# Fitting a nanobody to a polar site on a bacteriocin immunity protein

A surface rich in charges and amides is already well served by water, so a binder must replace each hydrogen bond it displaces and make use of whatever nonpolar surface it finds. That is the problem at this site on the bacteriocin immunity protein from Intestinibaculum porci, where helices and an adjoining loop mix acidic and amide side chains with a lysine and a few hydrophobic groups.

The target sequence: MNRKKSVFSFLNQVLDDQSLNPQEYTVIKKCADEIEQGTDINRALLTLKATLSALSVKQELSPSGLSCLSEISRREPSTSVSSMWNFMMKKKKD

The starting design, a 123-residue nanobody: QVQLQESGGGLVQAGGSLRLTCALSERTSSIKTLGWFRQPPGKEREFVASLKWDIGSTHYTDSVKGRFTISRDNAENTLYLQMNSLKTEDTAVYYCAASRYYASRRAERYDYWGQGTQVTVSS

Predicted starting complex, target first:
């Protein structure tokens, strides 16, 4: 299963959760739409992660929204700036 | 863009049957959920049934379970609602709906809507 199909399948399963609040549903659907339309997957997921993280800080995520945020964070690619920053921080301790 | 058109509505006596048909445009590969909703006279639109295209699972509102069957023909771009043992409270405008995502019972999660077909059940 290619990565686009895998990510889209995951987002679709999240969208099926009837307990998502309207705000969660809107931002997750927007991410899925962007990926379907050809937006870079890493960019779309990074945007979704940032939006859900902001809602989490405000305690406005449902349990389903928190699950989604956790899963997209676990799926974060190793090629991003955050991977480089983590490597650089570990190098500083050494 | 998906276009939906309902047909098969009409006047039927209580205890009777009707089969509603919803024709979808030929660009249906992006659709994940198909559903039927209804709006009784003077009431809010309510969920009737849904079908998840790729896995075939169905959901029904309690008042129609055992009497209504949602289905789709694989060879046609057509959604059906077989309505048996009709009651006067089934009188409503019936709407076909589709979503690019799994959507089940929540009308606001459906992306495309038909114009509706009237079903009237007389006593």
């Amino acid at each position: 299963m290619n990565r686009k199909k895998s990510v889209f399948s995951f987002l679709n399963q999240v969208l099926d959760d009837q307990s998502l609040n309207p705000q969660e549903y809107t931002v997750i659907k927007k991410c899925a739409d962007e990926i379907e339309q050809g937006t870079d997957i890493n960019r779309a997921l990074l945007t979704l992660k940032a939006t859900l993280s902001a809602l989490s800080v405000k305690q406005e995520l449902s349990p389903s929204g928190l699950s989604c945020l956790s899963e997209i964070s676990r799926r974060e690619p190793s090629t991003s700036v955050s991977s480089m920053w983590n490597f650089m921080m570990k190098k500083k301790k050494d | 863009q998906v276009q939906l058109q309902e047909s098969g509505g009409g006047l039927v006596q209580a205890g009777g049957s009707l089969r509603l048909t919803c024709a979808l445009s030929e660009r249906t590969s992006s659709i994940k959920t198909l559903g039927w909703f209804r709006q009784p006279p003077g009431k809010e639109r309510e969920f009737v049934a849904s079908l998840k295209w790729d896995i075939g699972s169905t959901h029904y509102t309690d008042s129609v379970k055992g009497r209504f069957t949602i289905s789709r023909d694989n060879a046609e771009n057509t959604l059906y609602l077989q309505m048996n043992s009709l009651k006067t409270e089934d009188t409503a405008v019936y709407y076909c709906a589709a979503s690019r995502y799994y959507a089940s019972r929540r009308a606001e999660r459906y992306d495309y809507w038909g114009q509706g077909t009237q079903v009237t059940v007389s006593s």

Numbering is sequential along each chain and follows no antibody scheme. All structures and binding effects here are computed, and none has been measured. Each step edits the working design, the best one so far.

## Step 1: A103S and R106Y

Both edits lie in the binder's CDR3, where A103 grazes target D16 and Q18, and R106 hydrogen-bonds to the Q18 backbone. The pair is predicted to be damaging and is dropped. The variant has no reliable placement on the target, and neither edit can be blamed separately.

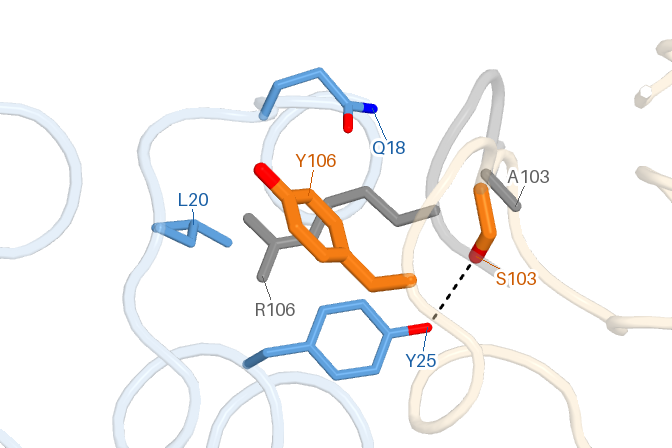
A103S and R106Y near target Q18, L20 and Y25, with old side chains in gray, new ones in orange and target residues in blue. In every panel, a dashed line is a polar contact in that particular model; only those that persist from model to model count as bonds in the text.

## Step 2: Y102T

In CDR3, Y102 rests against target N12 and D16, and its backbone hydrogen-bonds to N12. Threonine is computed to be strongly unfavorable, so tyrosine stays. No trustworthy pose emerges; a short, branched side chain probably cannot cover the helix as the ring does.

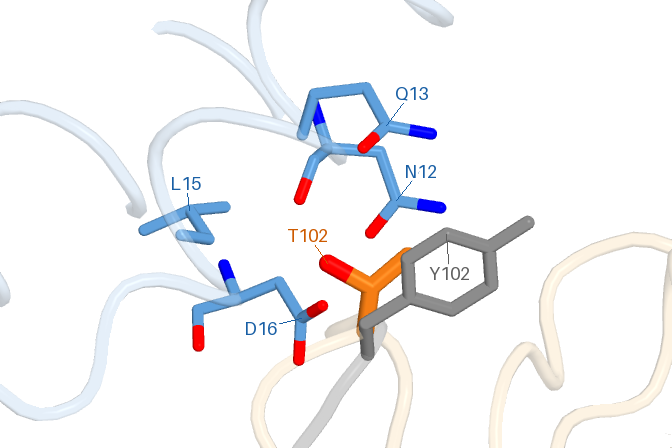
Y102T laid onto the earlier design's pose, with target N12, Q13, L15 and D16.

## Step 3: K52R

K52, in CDR2, forms a salt bridge with target D16. Although arginine keeps the charge, the edit is predicted to be damaging and is set aside. Its contacts are uncertain, but the broader guanidinium group may fit poorly where the compact amine sits.

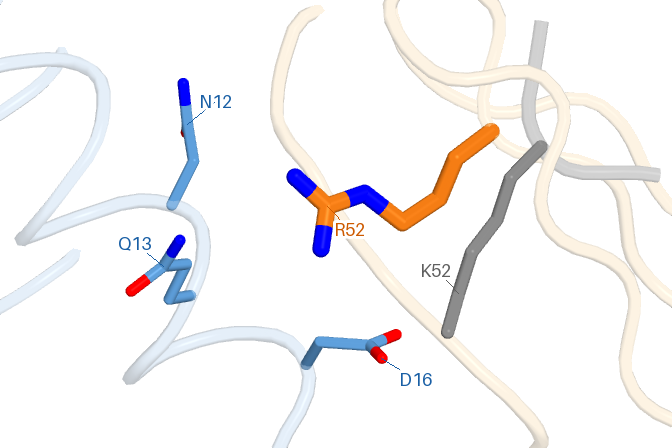
K52R beside target N12, Q13 and D16.

## Step 4: S57T and R106N

S57 in CDR2 makes no lasting target contact, while R106 bonds to the backbone of target Q18. These edits are predicted to be tolerated, with no clear gain, and the working design stands. T57 remains out of steady contact and N106 only brushes Q18, suggesting that the arginine's hydrogen bond is dispensable here.

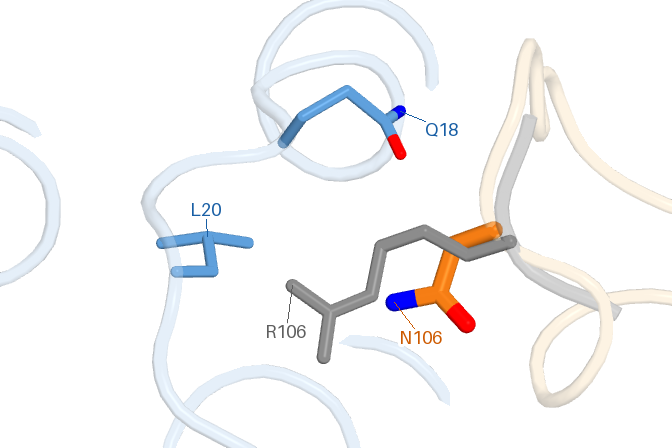
R106N beside target Q18 and L20.

## Step 5: A103P

Proline replaces binder A103, which lightly touches target D16 and Q18. The result is computed to be unfavorable, and alanine remains. The pose is unresolved, though proline may distort CDR3 by restricting the backbone and removing its amide hydrogen.

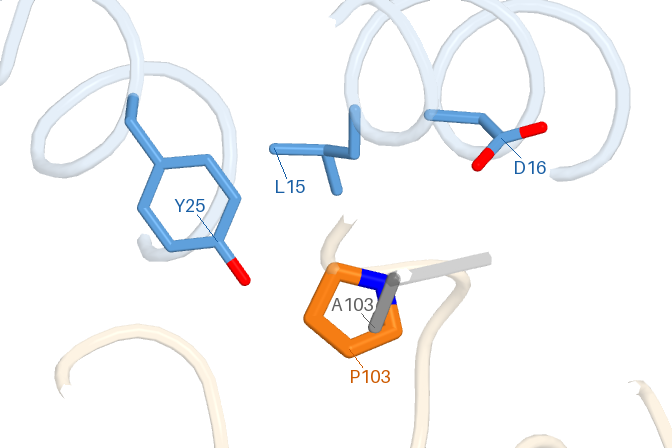
A103P with target L15, D16 and Y25.

## Step 6: Y101R and S104G

In CDR3, Y101 nestles among target F8, N12, L15, K29, A32 and D33, hydrogen-bonding to both the side chain and backbone of D33. Binder S104 lies against target Q18. Together the edits are predicted to be damaging and are discarded. No dependable complex results. Losing the well-surrounded ring is a likely cause, but glycine could also loosen the loop.

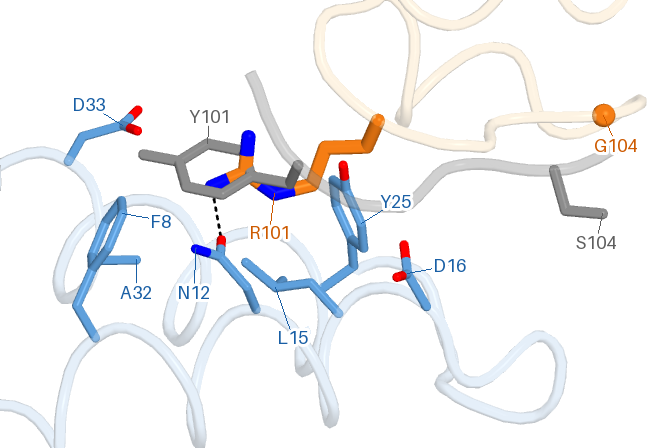
Y101R and S104G with target F8, N12, L15, D16, Y25, A32 and D33.

## Step 7: K32Y and R109E

K32 in CDR1 skims target F8 and N12. R109 in CDR3 lies on target Y25 and hydrogen-bonds to the backbone of L15, D17 and L20. The combination is computed to be unfavorable and is not kept. Its placement is uncertain. Glutamate cannot donate hydrogen bonds to backbone carbonyls, a plausible cause, although this step does not separate the edits.

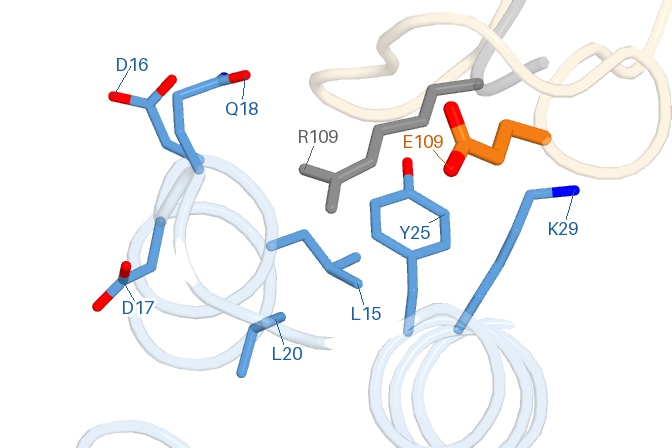
R109E with target L15, D17, L20, Y25 and nearby residues.

## Step 8: R109Y

Now binder R109 changes alone, from the same seat against target Y25 and the L15, D17 and L20 backbone. Tyrosine is predicted to be damaging, so arginine stays. The new contacts cannot be assigned, but one hydroxyl presumably cannot replace a guanidinium that reaches several carbonyls at once.

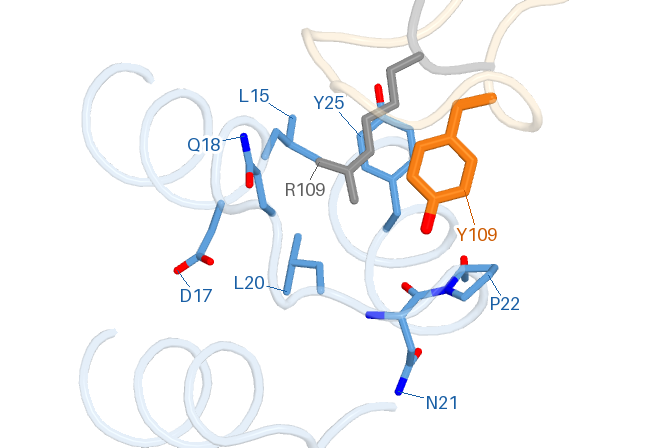
R109Y with target L15, D17, L20, P22 and Y25.

## Step 9: R100S and A103R

R100 in CDR3 forms salt bridges with target D33 and E36, close to the like charge of K29. Binder A103 just reaches target D16 and Q18. This pair is computed to be strongly unfavorable and is dropped. With no credible pose, lost charge pairing and crowding at 103 both remain possible causes.

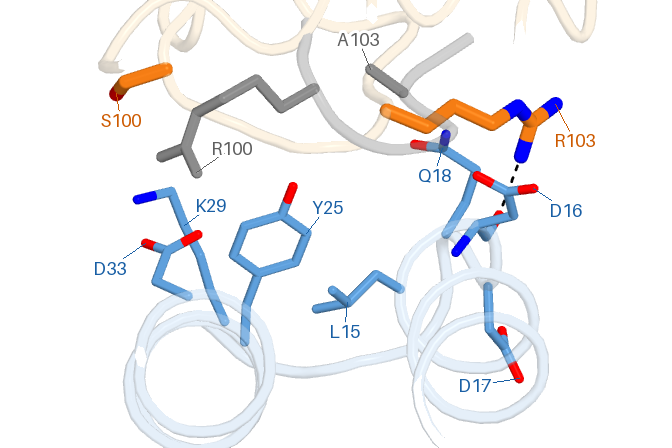
R100S and A103R with target D16, Q18, K29, D33 and nearby residues.

## Step 10: R106S and R109Y

Both binder arginines hold the target's backbone, R106 at Q18 and R109 at L15, D17 and L20. Replacing them together is predicted to be severely damaging, and the working design is unchanged. The variant finds no reliable pose. The loss exceeds that of R109Y alone, so R106 may matter more once R109 is gone.

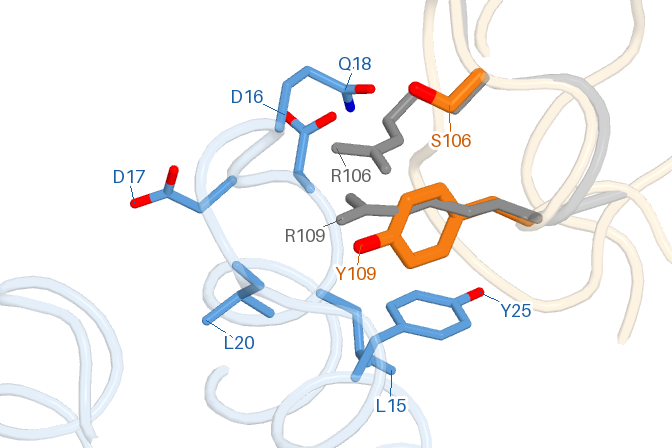
R106S and R109Y laid onto the earlier design's pose, with target L15, D17, Q18, L20 and Y25.

## Step 11: R105Y and R106L

In CDR3, R105 has only a glancing contact with target Q18, whose backbone R106 hydrogen-bonds. The pair is predicted to be advantageous, and both edits enter the working design. Y105 and L106 each pack against Q18. Enclosing this loop residue may be worth more than one bond from a flexible arginine, though the credit cannot be divided.

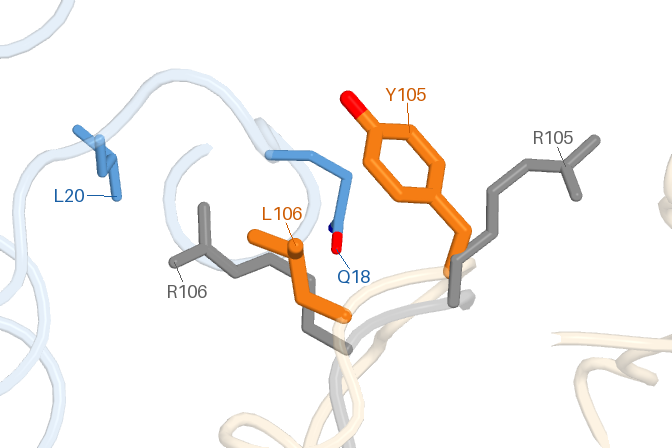
R105Y and R106L beside target Q18 and L20.

## Step 12: A103F

A phenyl ring is added to binder A103, at the edge of target D16 and Q18. The edit is computed to be strongly unfavorable and is rejected. No convincing pose remains, and the simplest inference is that this position lacks room for a large side chain.

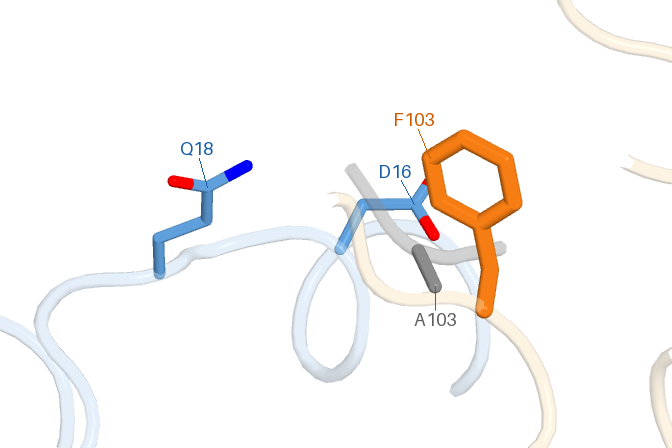
A103F beside target D16 and Q18.

## Step 13: R100N and Y101K

In the working design, R100 pairs with target D33 near K29, while Y101 fills the patch around F8, L15 and A32 and bonds to D33. Changing both is predicted to be severely damaging, so neither edit is kept. The interface cannot be placed reliably, perhaps because the ring's packing and both side chains' holds on D33 are removed together.

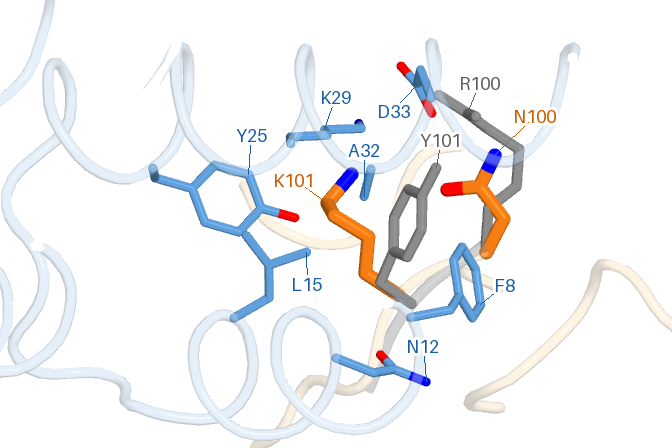
R100N and Y101K laid onto the earlier design's pose, with target F8, L15, K29, A32 and D33.

## Step 14: Y101R and S104Q

Arginine again replaces binder Y101, seated between target F8 and D33, while glutamine replaces S104 against target Q18. The variant is computed to be strongly unfavorable and is discarded. Its pose is indeterminate. All three variants with a flexible cation at 101 lose ground, which suggests a need for the ring, although each carries a second edit.

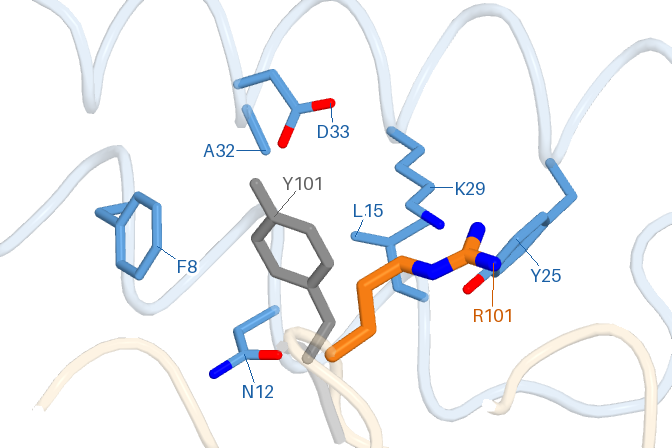
Y101R laid onto the earlier design's pose, with target F8, N12, L15, K29, A32 and D33.

## Step 15: S104R

Binder S104, resting against target Q18, changes on its own. Arginine is predicted to be advantageous and joins the working design. It packs against D16 and Q18 and forms a salt bridge with D16, while binder Y105 gains a backbone hydrogen bond to Q18. The longer side chain probably helps by reaching the acid without giving up the loop.

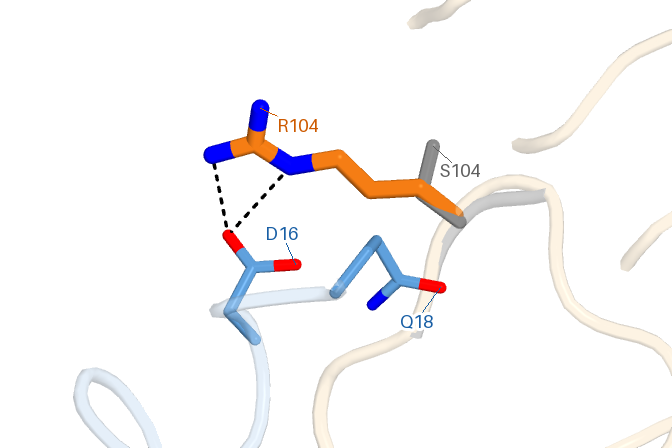
S104R beside target D16 and Q18.

## Step 16: Y102F and L106F

Binder Y102 covers target N12 and D16, with a backbone hydrogen bond to N12. L106 lies against target Q18 and now bonds to it through the backbone. The two phenylalanines are computed to be strongly unfavorable and are not kept. F102 retains the tyrosine's contacts and F106 still touches Q18, but the backbone bonds from 105 and 106 to Q18 disappear. The larger residue at 106 may shift the loop, though a cost from losing the hydroxyl at 102 cannot be excluded.

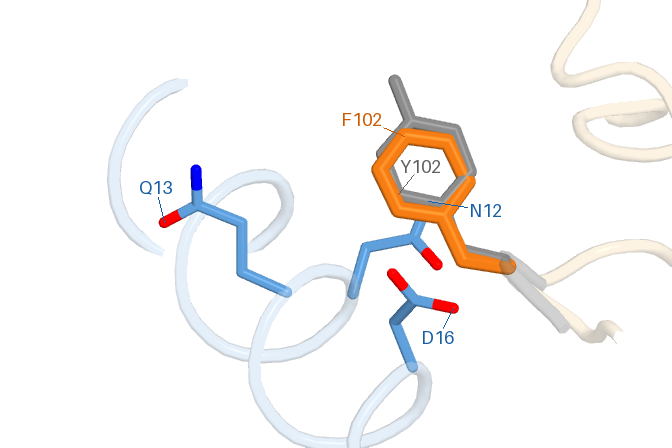
Y102F with target N12, Q13 and D16.

## Step 17: K32Y and A103T

Both binder residues make marginal contacts, K32 with target F8 and N12, and A103 with target D16 and Q18. The pair is predicted to be highly advantageous, and both edits are carried forward. Y32 packs against F8 and N12, T103 hydrogen-bonds to Q18, and Y102 now also reaches target Q13. The gain comes despite losing the L106 backbone bond to Q18 and the R109 bond to the L15 backbone. Two loose contacts appear to become useful ones, but neither edit is isolated. Since K32Y also appears in step 7, R109E looks the likelier cause of that loss, although the backgrounds differ.

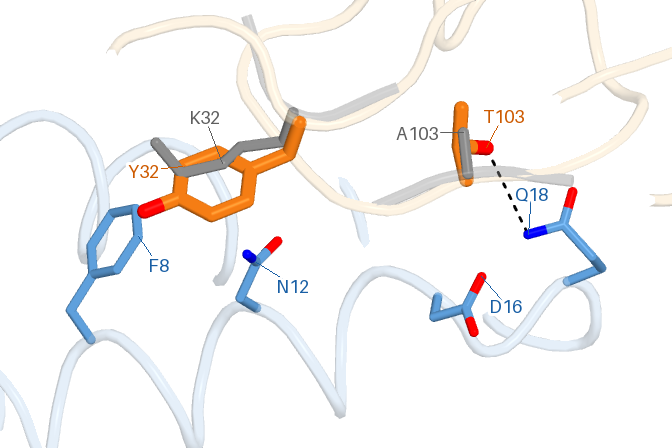
K32Y and A103T with target F8, N12, D16 and Q18.

## What this target wants from a binder

The best design overall carries K32Y, A103T, S104R, R105Y and R106L. It is computed to be far more favorable than the start, with a confidently modelled interface.

Its sequence: QVQLQESGGGLVQAGGSLRLTCALSERTSSIYTLGWFRQPPGKEREFVASLKWDIGSTHYTDSVKGRFTISRDNAENTLYLQMNSLKTEDTAVYYCAASRYYTRYLAERYDYWGQGTQVTVSS

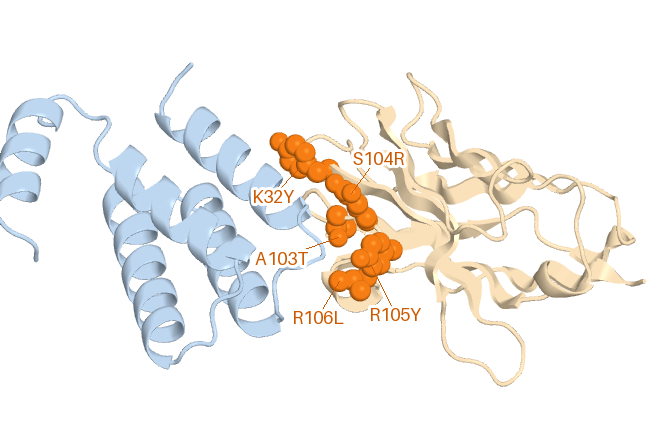
The whole final complex, with the target in pale blue, the binder in pale orange and side chains that differ from the start as orange spheres.

Over the target's helices, the predictions favor aromatic cover. Binder Y101 fills the patch around F8, L15 and A32 while bonding to D33, Y102 spans N12, Q13 and D16, and Y32 adds packing on F8 and N12.

Around these rings they favor complementary charges: binder K52 and R104 at target D16, R100 at D33, and the unedited D111 at K29. Shape seems to count too, since lysine is preferred to arginine at 52. At the target's loop, they favor arginine at 109 to hold the D17 and L20 backbone and lie on Y25. Target Q18 is best met by a small hydrogen-bonding threonine at 103 and the tyrosine and leucine pair introduced at 105 and 106.

The predictions argue against proline or bulk at 103, threonine at 102 and replacing R109. With less certainty, because the edits come in pairs, they also disfavor cations at 101, small neutral residues at 100 and aromatic rings at 106. Every predicted gain comes from building on lightly engaged positions while keeping the central side chains.